# Side-chain replacements in a minibinder against a DUF6193 family protein

The starting design is a helical minibinder of 89 residues, set against a DUF6193 family natural product biosynthesis protein from Streptomyces xanthochromogenes.

Target sequence: MAEDLPHRTPQEDWEEVLALCRPPHRDGDEWTPTLWRLVQTASQDPLLRTLYPWIAVGQLHVARTADWLNKPDPYPSIAAAYGEFSVIAYPPGKGAVLLRTQSPAEAVAWTVNLIREEEFNKKA

Starting design: MPQHEFMNFVAKKLSKKYSKKEIKKAKKKALKYSKDELKELGFELIKDVLSDKEIEEFIKLVDSNGGSNERQLRIIIIFLLRNIYYPKN

Predicted complex (target, then binder):
């Protein structure tokens, strides 16, 4: 049971998502180069680097605990494709796009602010 | 079409076939399944819902997201199942 839970530390998960996106990229790969720019930026953010990342379907997601396969957090995700980043509101699948930008730094900052707001509201 | 939009399309179609209880059960299985079992689960979910062309596109999506790796395949399958059903919190 515990072996189905993937990781103990945020750093290990960041290393894995970076490895998934790391060059070289195949010719015609229209998603991974944009994701690479995103995860490089996101992995350096002081808040996000303390969280557990994962990549699903061209999107970067983050969670508070290593048990995120069982217990996700209601945080936005960032879709990356074609040089554009879209910050997408929780829940995935309902698709509210909160921001479209060509700046991975802007997408990360927007997401960080939304996460901080969510955590503040939980305490209210 | 962006990959997340196609995944949303697939999830919406699956929501019309499978109940919340069935999806919870599949998610519990996906957390413990081997790579081969995950492949079988994914195909069983979509085979009677998607057209042949849509199935082909789904397989390409899984492959492009690192689905040859067991852990990443599990993440993709769990994410699909979550897109069908999202409990608050």
């Amino acid at each position: 049971m515990a072996e189905d839970l993937p990781h103990r530390t945020p750093q290990e998960d960041w290393e894995e998502v970076l490895a998934l996106c790391r060059p070289p990229h195949r010719d015609g790969d229209e998603w991974t180069p944009t994701l690479w720019r995103l995860v490089q930026t996101a992995s350096q953010d002081p808040l996000l680097r303390t969280l557990y990342p994962w990549i699903a379907v061209g999107q970067l997601h983050v969670a508070r605990t290593a048990d995120w396969l069982n217990k996700p957090d209601p945080y936005p995700s960032i879709a990356a494709a074609y040089g554009e980043f879209s910050v997408i509101a929780y829940p995935p699948g309902k698709g509210a796009v909160l921001l479209r930008t060509q700046s991975p730094a802007e997408a990360v900052a927007w997401t960080v602010n939304l996460i901080r707001e969510e955590e503040f509201n939980k305490k209210a | 079409m962006p990959q997340h939009e196609f995944m949303n399309f697939v999830a919406k179609k699956l929501s019309k076939k499978y109940s919340k209880k069935e999806i919870k059960k599949a998610k519990k299985k996906a957390l413990k399944y081997s790579k081969d079992e995950l492949k079988e689960l994914g195909f069983e979910l979509i085979k009677d819902v998607l057209s042949d062309k849509e199935i082909e596109e789904f397989i390409k999506l899984v492959d492009s997201n690192g689905g040859s790796n067991e852990r990443q395949l599990r993440i993709i399958i769990i994410f699909l199942l979550r897109n069908i059903y999202y409990p608050k919190n």

Binder helix 5 runs along target W54–V57, W68–P72 and Y90–P92, while helices 1 and 4 meet the target's V57–G58 loop. Every structure here is computed, and every gain, loss or lack of change is a calculated estimate rather than a measurement. Each mutant is made from, and compared with, the best design so far, called the template.

## 1. M7→V, L31→D and N65→Q

Binder M7 (helix 1) touches target V57, L31 (helix 2) rests against target L69 and N70, and N65 (helix 4) hydrogen-bonds to the target backbone at V57 and G58. Predicted affinity falls. V7 keeps its contact, D31 only grazes N70, and Q65 touches V57 but bonds only to G58. Lost hydrophobic contact or the missing bond could be responsible.

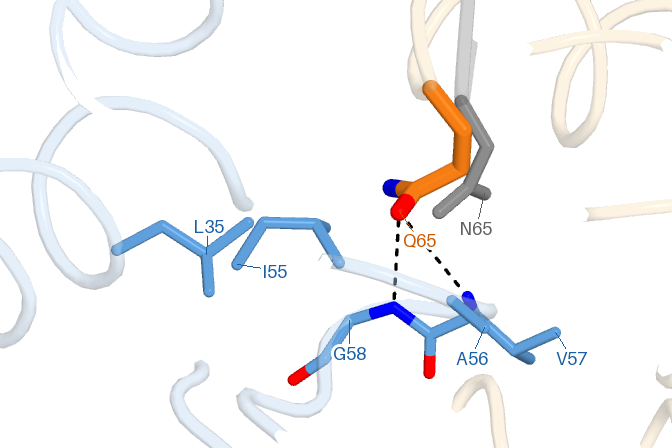
N65→Q beside target V57 and G58, with the old side chain gray, the new one orange and target residues blue. Throughout, dashed lines are the polar contacts of just the one model drawn; the text follows the consensus of the predictions, so the two can differ.

## 2. Q3→I, Q72→P and R74→H

Binder Q3 (helix 1) touches target W31 and V57 and bonds to the G58 backbone. In helix 5, Q72 touches target L20 and bonds to the I55 backbone, while R74 leans on target L69. The predicted effect is strongly negative, and the binder cannot be placed reliably. Proline may distort the helix, and both glutamine side chains are gone, but these causes cannot be separated.

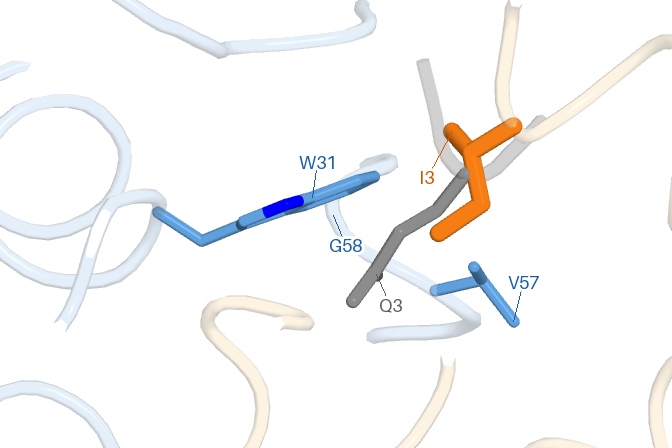
Q3→I with target W31, V57 and G58.

## 3. F79→H

Binder F79, in helix 5, lies against target A56, V57, H61 and P92. The mutant outperforms by a wide margin in silico and becomes the template. H79 retains only A56 and V57, while binder I75 gains contact with A56. A smaller, more polar ring may let the helix settle better, although the contacts hardly explain so large a gain.

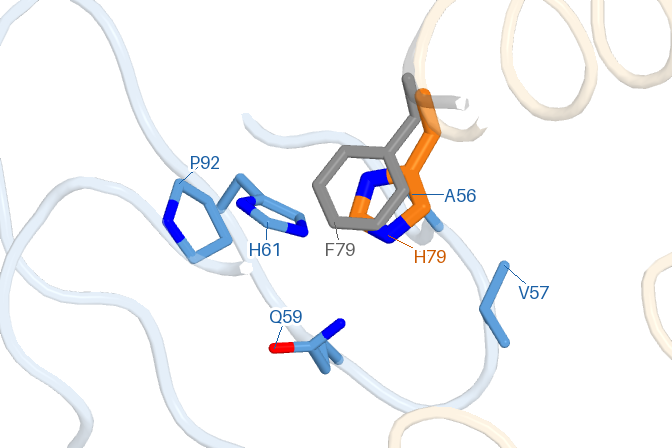
F79→H among target A56, V57, H61 and P92.

## 4. H4→Y

Binder H4, in helix 1, touches target strand residues Q59 and A79. Predicted binding is essentially unchanged, so the template stays. Tyrosine also reaches target I88, but this surface appears to accept either ring.

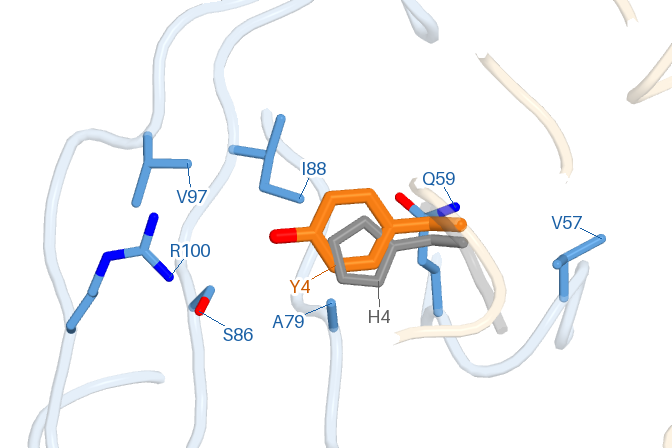
H4→Y near target Q59, A79 and I88.

## 5. I75→T

Binder I75, in helix 5, sits against target W54, A56 and W68. Predicted binding is reduced. T75 keeps the tryptophans but loses A56, and binder R82 loses its bond to the W68 backbone. Threonine is probably too small and polar for this hydrophobic patch.

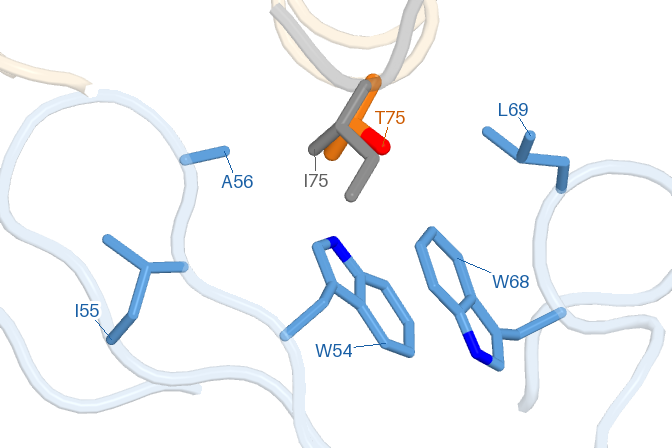
I75→T beside target W54, A56 and W68.

## 6. M1→Y, P2→W and N65→W

In the binder's N-terminal loop, the M1 backbone bonds to target Y82, and P2 touches target A81 and Y82. Binder N65 bonds to the target's V57–G58 backbone. Predicted affinity falls sharply. Y1 only skims Y82, and W2 spreads over target A79–A81 and E84. W65 touches V57 without either bond, and binder L61 loses V57. The added bulk, and a new bond from binder N8 to target G93, apparently cannot offset these losses.

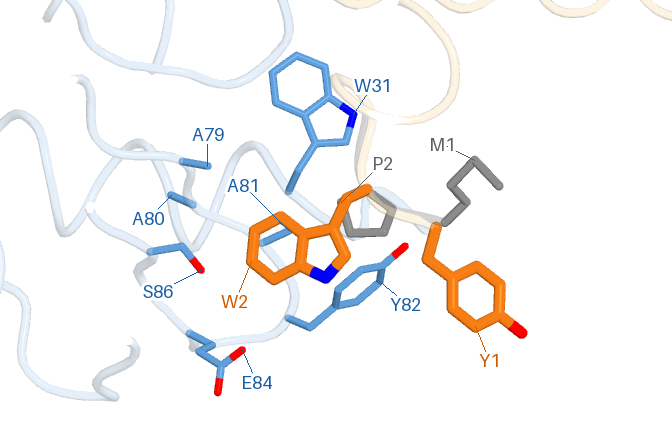
M1→Y and P2→W near target A79–Y82 and E84.

## 7. N89→K

The binder's last residue, N89, makes only marginal contact with target P74 and Y90. The predicted effect is neutral, and the replacement is not kept. Lysine rests more fully on both, but a chain end may be too mobile to profit.

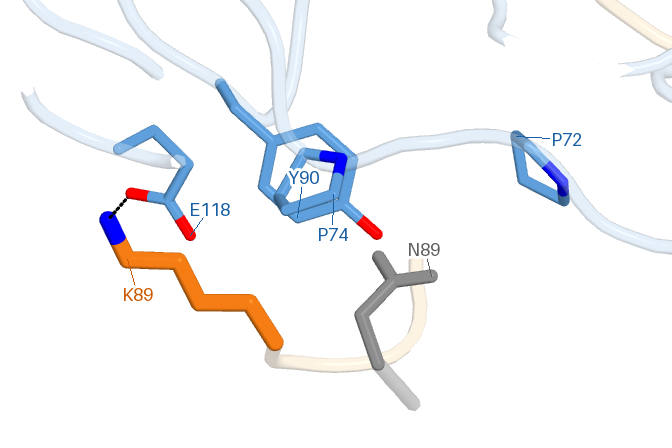
N89→K near target P74 and Y90.

## 8. R71→H

Binder R71, in helix 5, forms salt bridges with target D13 and E16 while lying against the like-charged target R8. The mutant performs about as well in silico, and R71 stays. H71 gives up these partners and touches target W68. The new contact and relief from repulsion may balance the lost attraction.

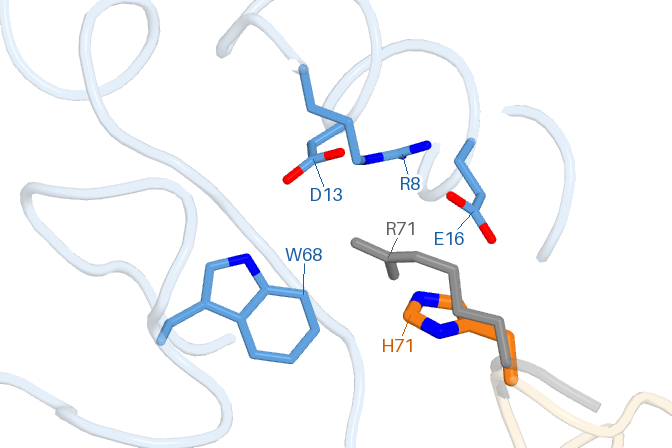
R71→H with target R8, D13, E16 and W68.

## 9. M1→W, P2→M and L61→W

Binder M1 bonds to target Y82, P2 touches target A81 and Y82, and L61 (helix 4) contacts target V57. This mutant underperforms heavily in silico. W1 has no lasting contact, M2 just brushes Y82, and W61 still meets V57. Binder Q72 gains target L20, but binder H4 loses target Q59 and A79, and binder R82 its bond to target W68. The larger side chains may unseat helix 1.

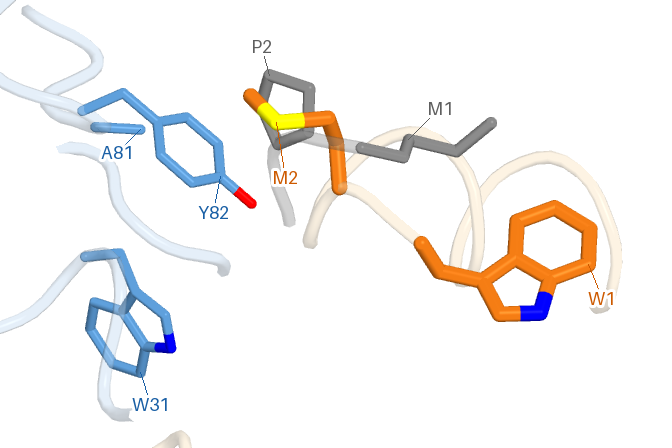
M1→W and P2→M near target A81 and Y82.

## 10. N65→H

Here the binder's N65, bonded to the target backbone at V57 and G58, is replaced alone. The predicted effect is negative. H65 touches target W31 and V57, and binder Y86 gains target Y90, but of the two bonds only that to G58 survives. Glutamine and tryptophan also lost the V57 bond, suggesting that asparagine's short amide has the reach this loop requires.

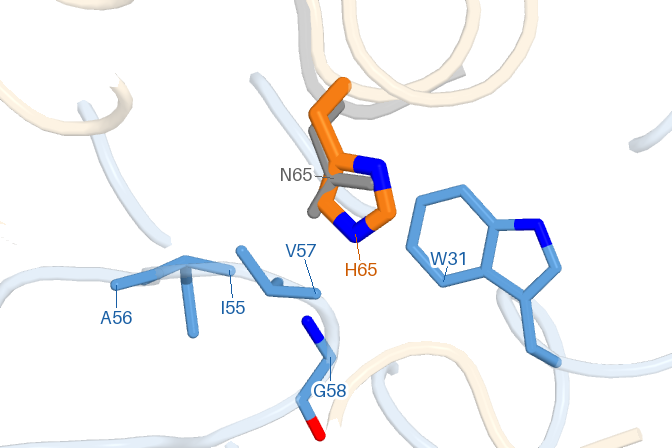
N65→H beside target W31, V57 and G58.

## 11. P87→W

Binder P87, at the end of helix 5, scarcely reaches target P72 and Y90. Predicted affinity rises, and W87 enters the template. It lies against target G93 and K94, and new hydrogen bonds link binder N8 to target G93, binder Y86 to target Y90, and the binder N89 backbone to target K94. Removing proline and reaching this loop may together seat the binder's tail better.

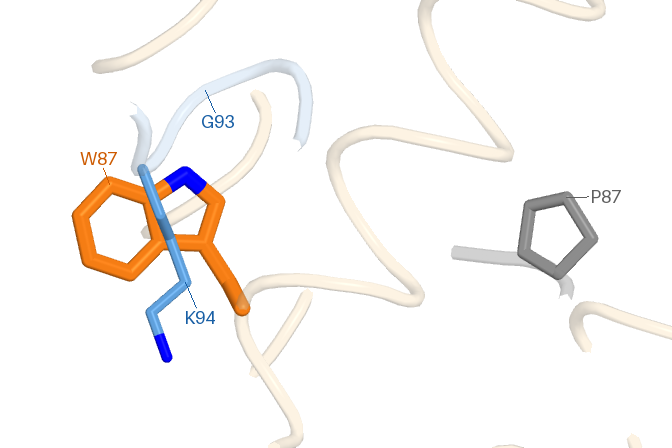
P87→W near target G93 and K94, with the old binder superimposed on the new pose.

## 12. W87→Y

Binder W87 now covers target G93 and K94. With tyrosine, predicted binding is little changed, and W87 remains. Y87 keeps both contacts and bonds to the G93 backbone, while binder N8 loses its bond there, perhaps an even exchange.

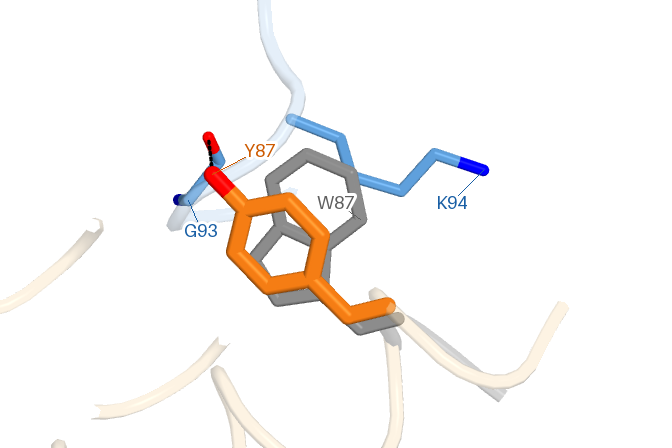
W87→Y beside target G93 and K94.

## 13. L31→I

Binder L31 rests on target L69 and N70. The predicted effect is negligible, and leucine is retained. Isoleucine touches both only lightly, so close packing here seems dispensable.

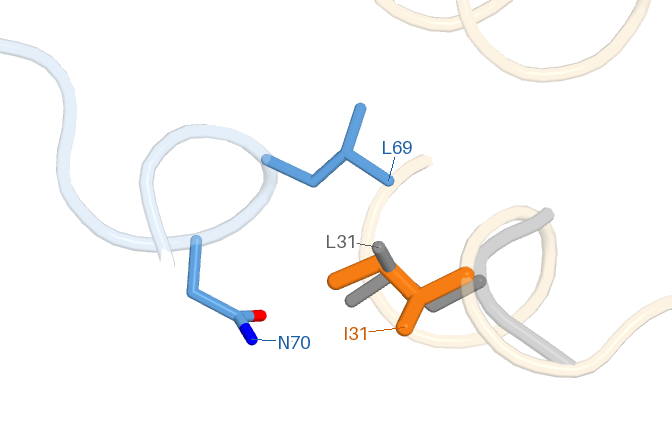
L31→I near target L69 and N70.

## 14. S64→D

Binder S64, in helix 4, has no persistent target partner. Predicted affinity holds level, leaving the template as it is. Aspartate merely grazes target W31, probably too peripherally to matter.

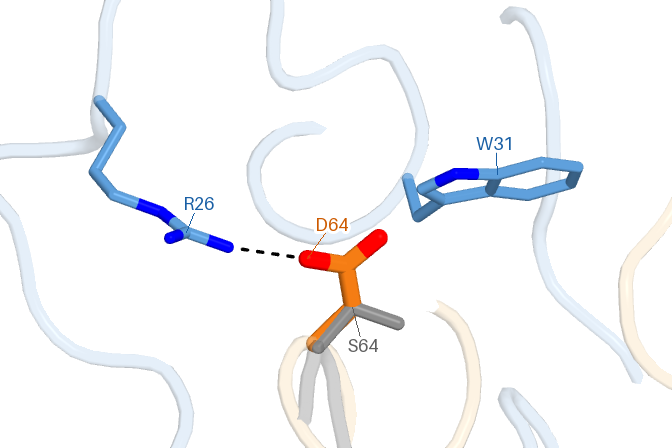
S64→D near target R26 and W31.

## 15. H4→Y, N83→T and W87→I

Binder H4 touches target Q59, A79 and I88. In helix 5, N83 touches target P92 and bonds to the G93 backbone, while W87 covers target G93 and K94. Predicted binding is improved, and all three replacements are carried forward. Y4 keeps the same partners, T83 retains only P92 and I87 only G93, and binder N8 leaves G93. These losses do not explain the gain. H4→Y was neutral on an earlier template, which hints at the other replacements or the combination.

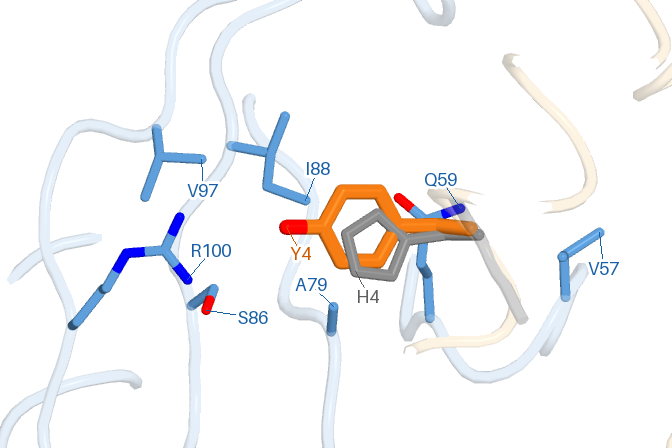
H4→Y with target Q59, A79 and I88.

## 16. L31→Y, H79→L and R82→K

Binder L31 touches target L69, and H79 meets target A56 and V57. R82, in helix 5, bonds to the target's L69 backbone and lies against target P72 and P92. Predicted binding is greatly reduced. Y31 adds a bond to target N70, L79 trades A56 for P92, and K82 keeps its bond but leaves both prolines. Binder I75 also loses A56. That contact disappeared with I75→T too, making it a plausible contributor, although no replacement is isolated here.

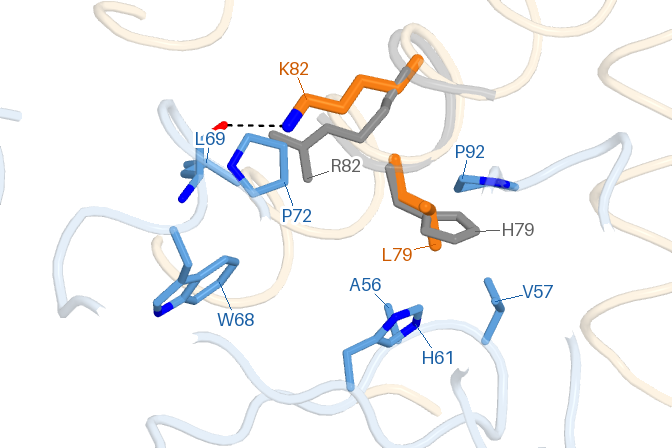
H79→L and R82→K among target A56, V57, L69, P72 and P92.

## What the target favors

The best design is mutant 15, carrying H4→Y, F79→H, N83→T and P87→I. It far outperforms the starting design in silico, with a confidently modelled interface.

Final design: MPQYEFMNFVAKKLSKKYSKKEIKKAKKKALKYSKDELKELGFELIKDVLSDKEIEEFIKLVDSNGGSNERQLRIIIIHLLRTIYYIKN

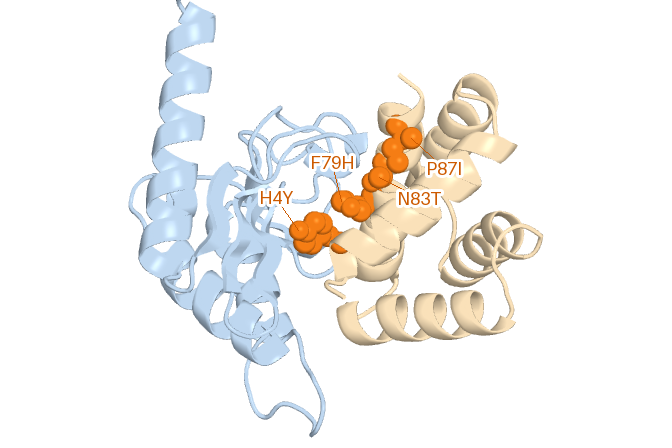
The final complex, with the target pale blue, the binder pale orange and side chains that differ from the start as orange spheres.

The predictions favor an interface carried by binder helix 5. Position 75 needs a hydrophobic side chain such as isoleucine against target W54, A56 and W68, and position 79 prefers histidine to phenylalanine beside target A56 and V57. Position 87 does better with a residue that reaches target G93 than with proline: tryptophan and tyrosine serve equally, and isoleucine works alongside Y4 and T83. On helix 4, position 65 favors asparagine, bonded to the target's V57–G58 backbone.

Binder Q3, Q72 and R82 also bond to the target backbone and are prudent to keep, though each was changed only in combination. Positions 4, 31, 64, 71 and 89 tolerate the single replacements tried. The predictions argue against threonine at 75 and larger side chains at 65 and, less certainly, against proline within the core of helix 5 or bulky aromatics at the N-terminus.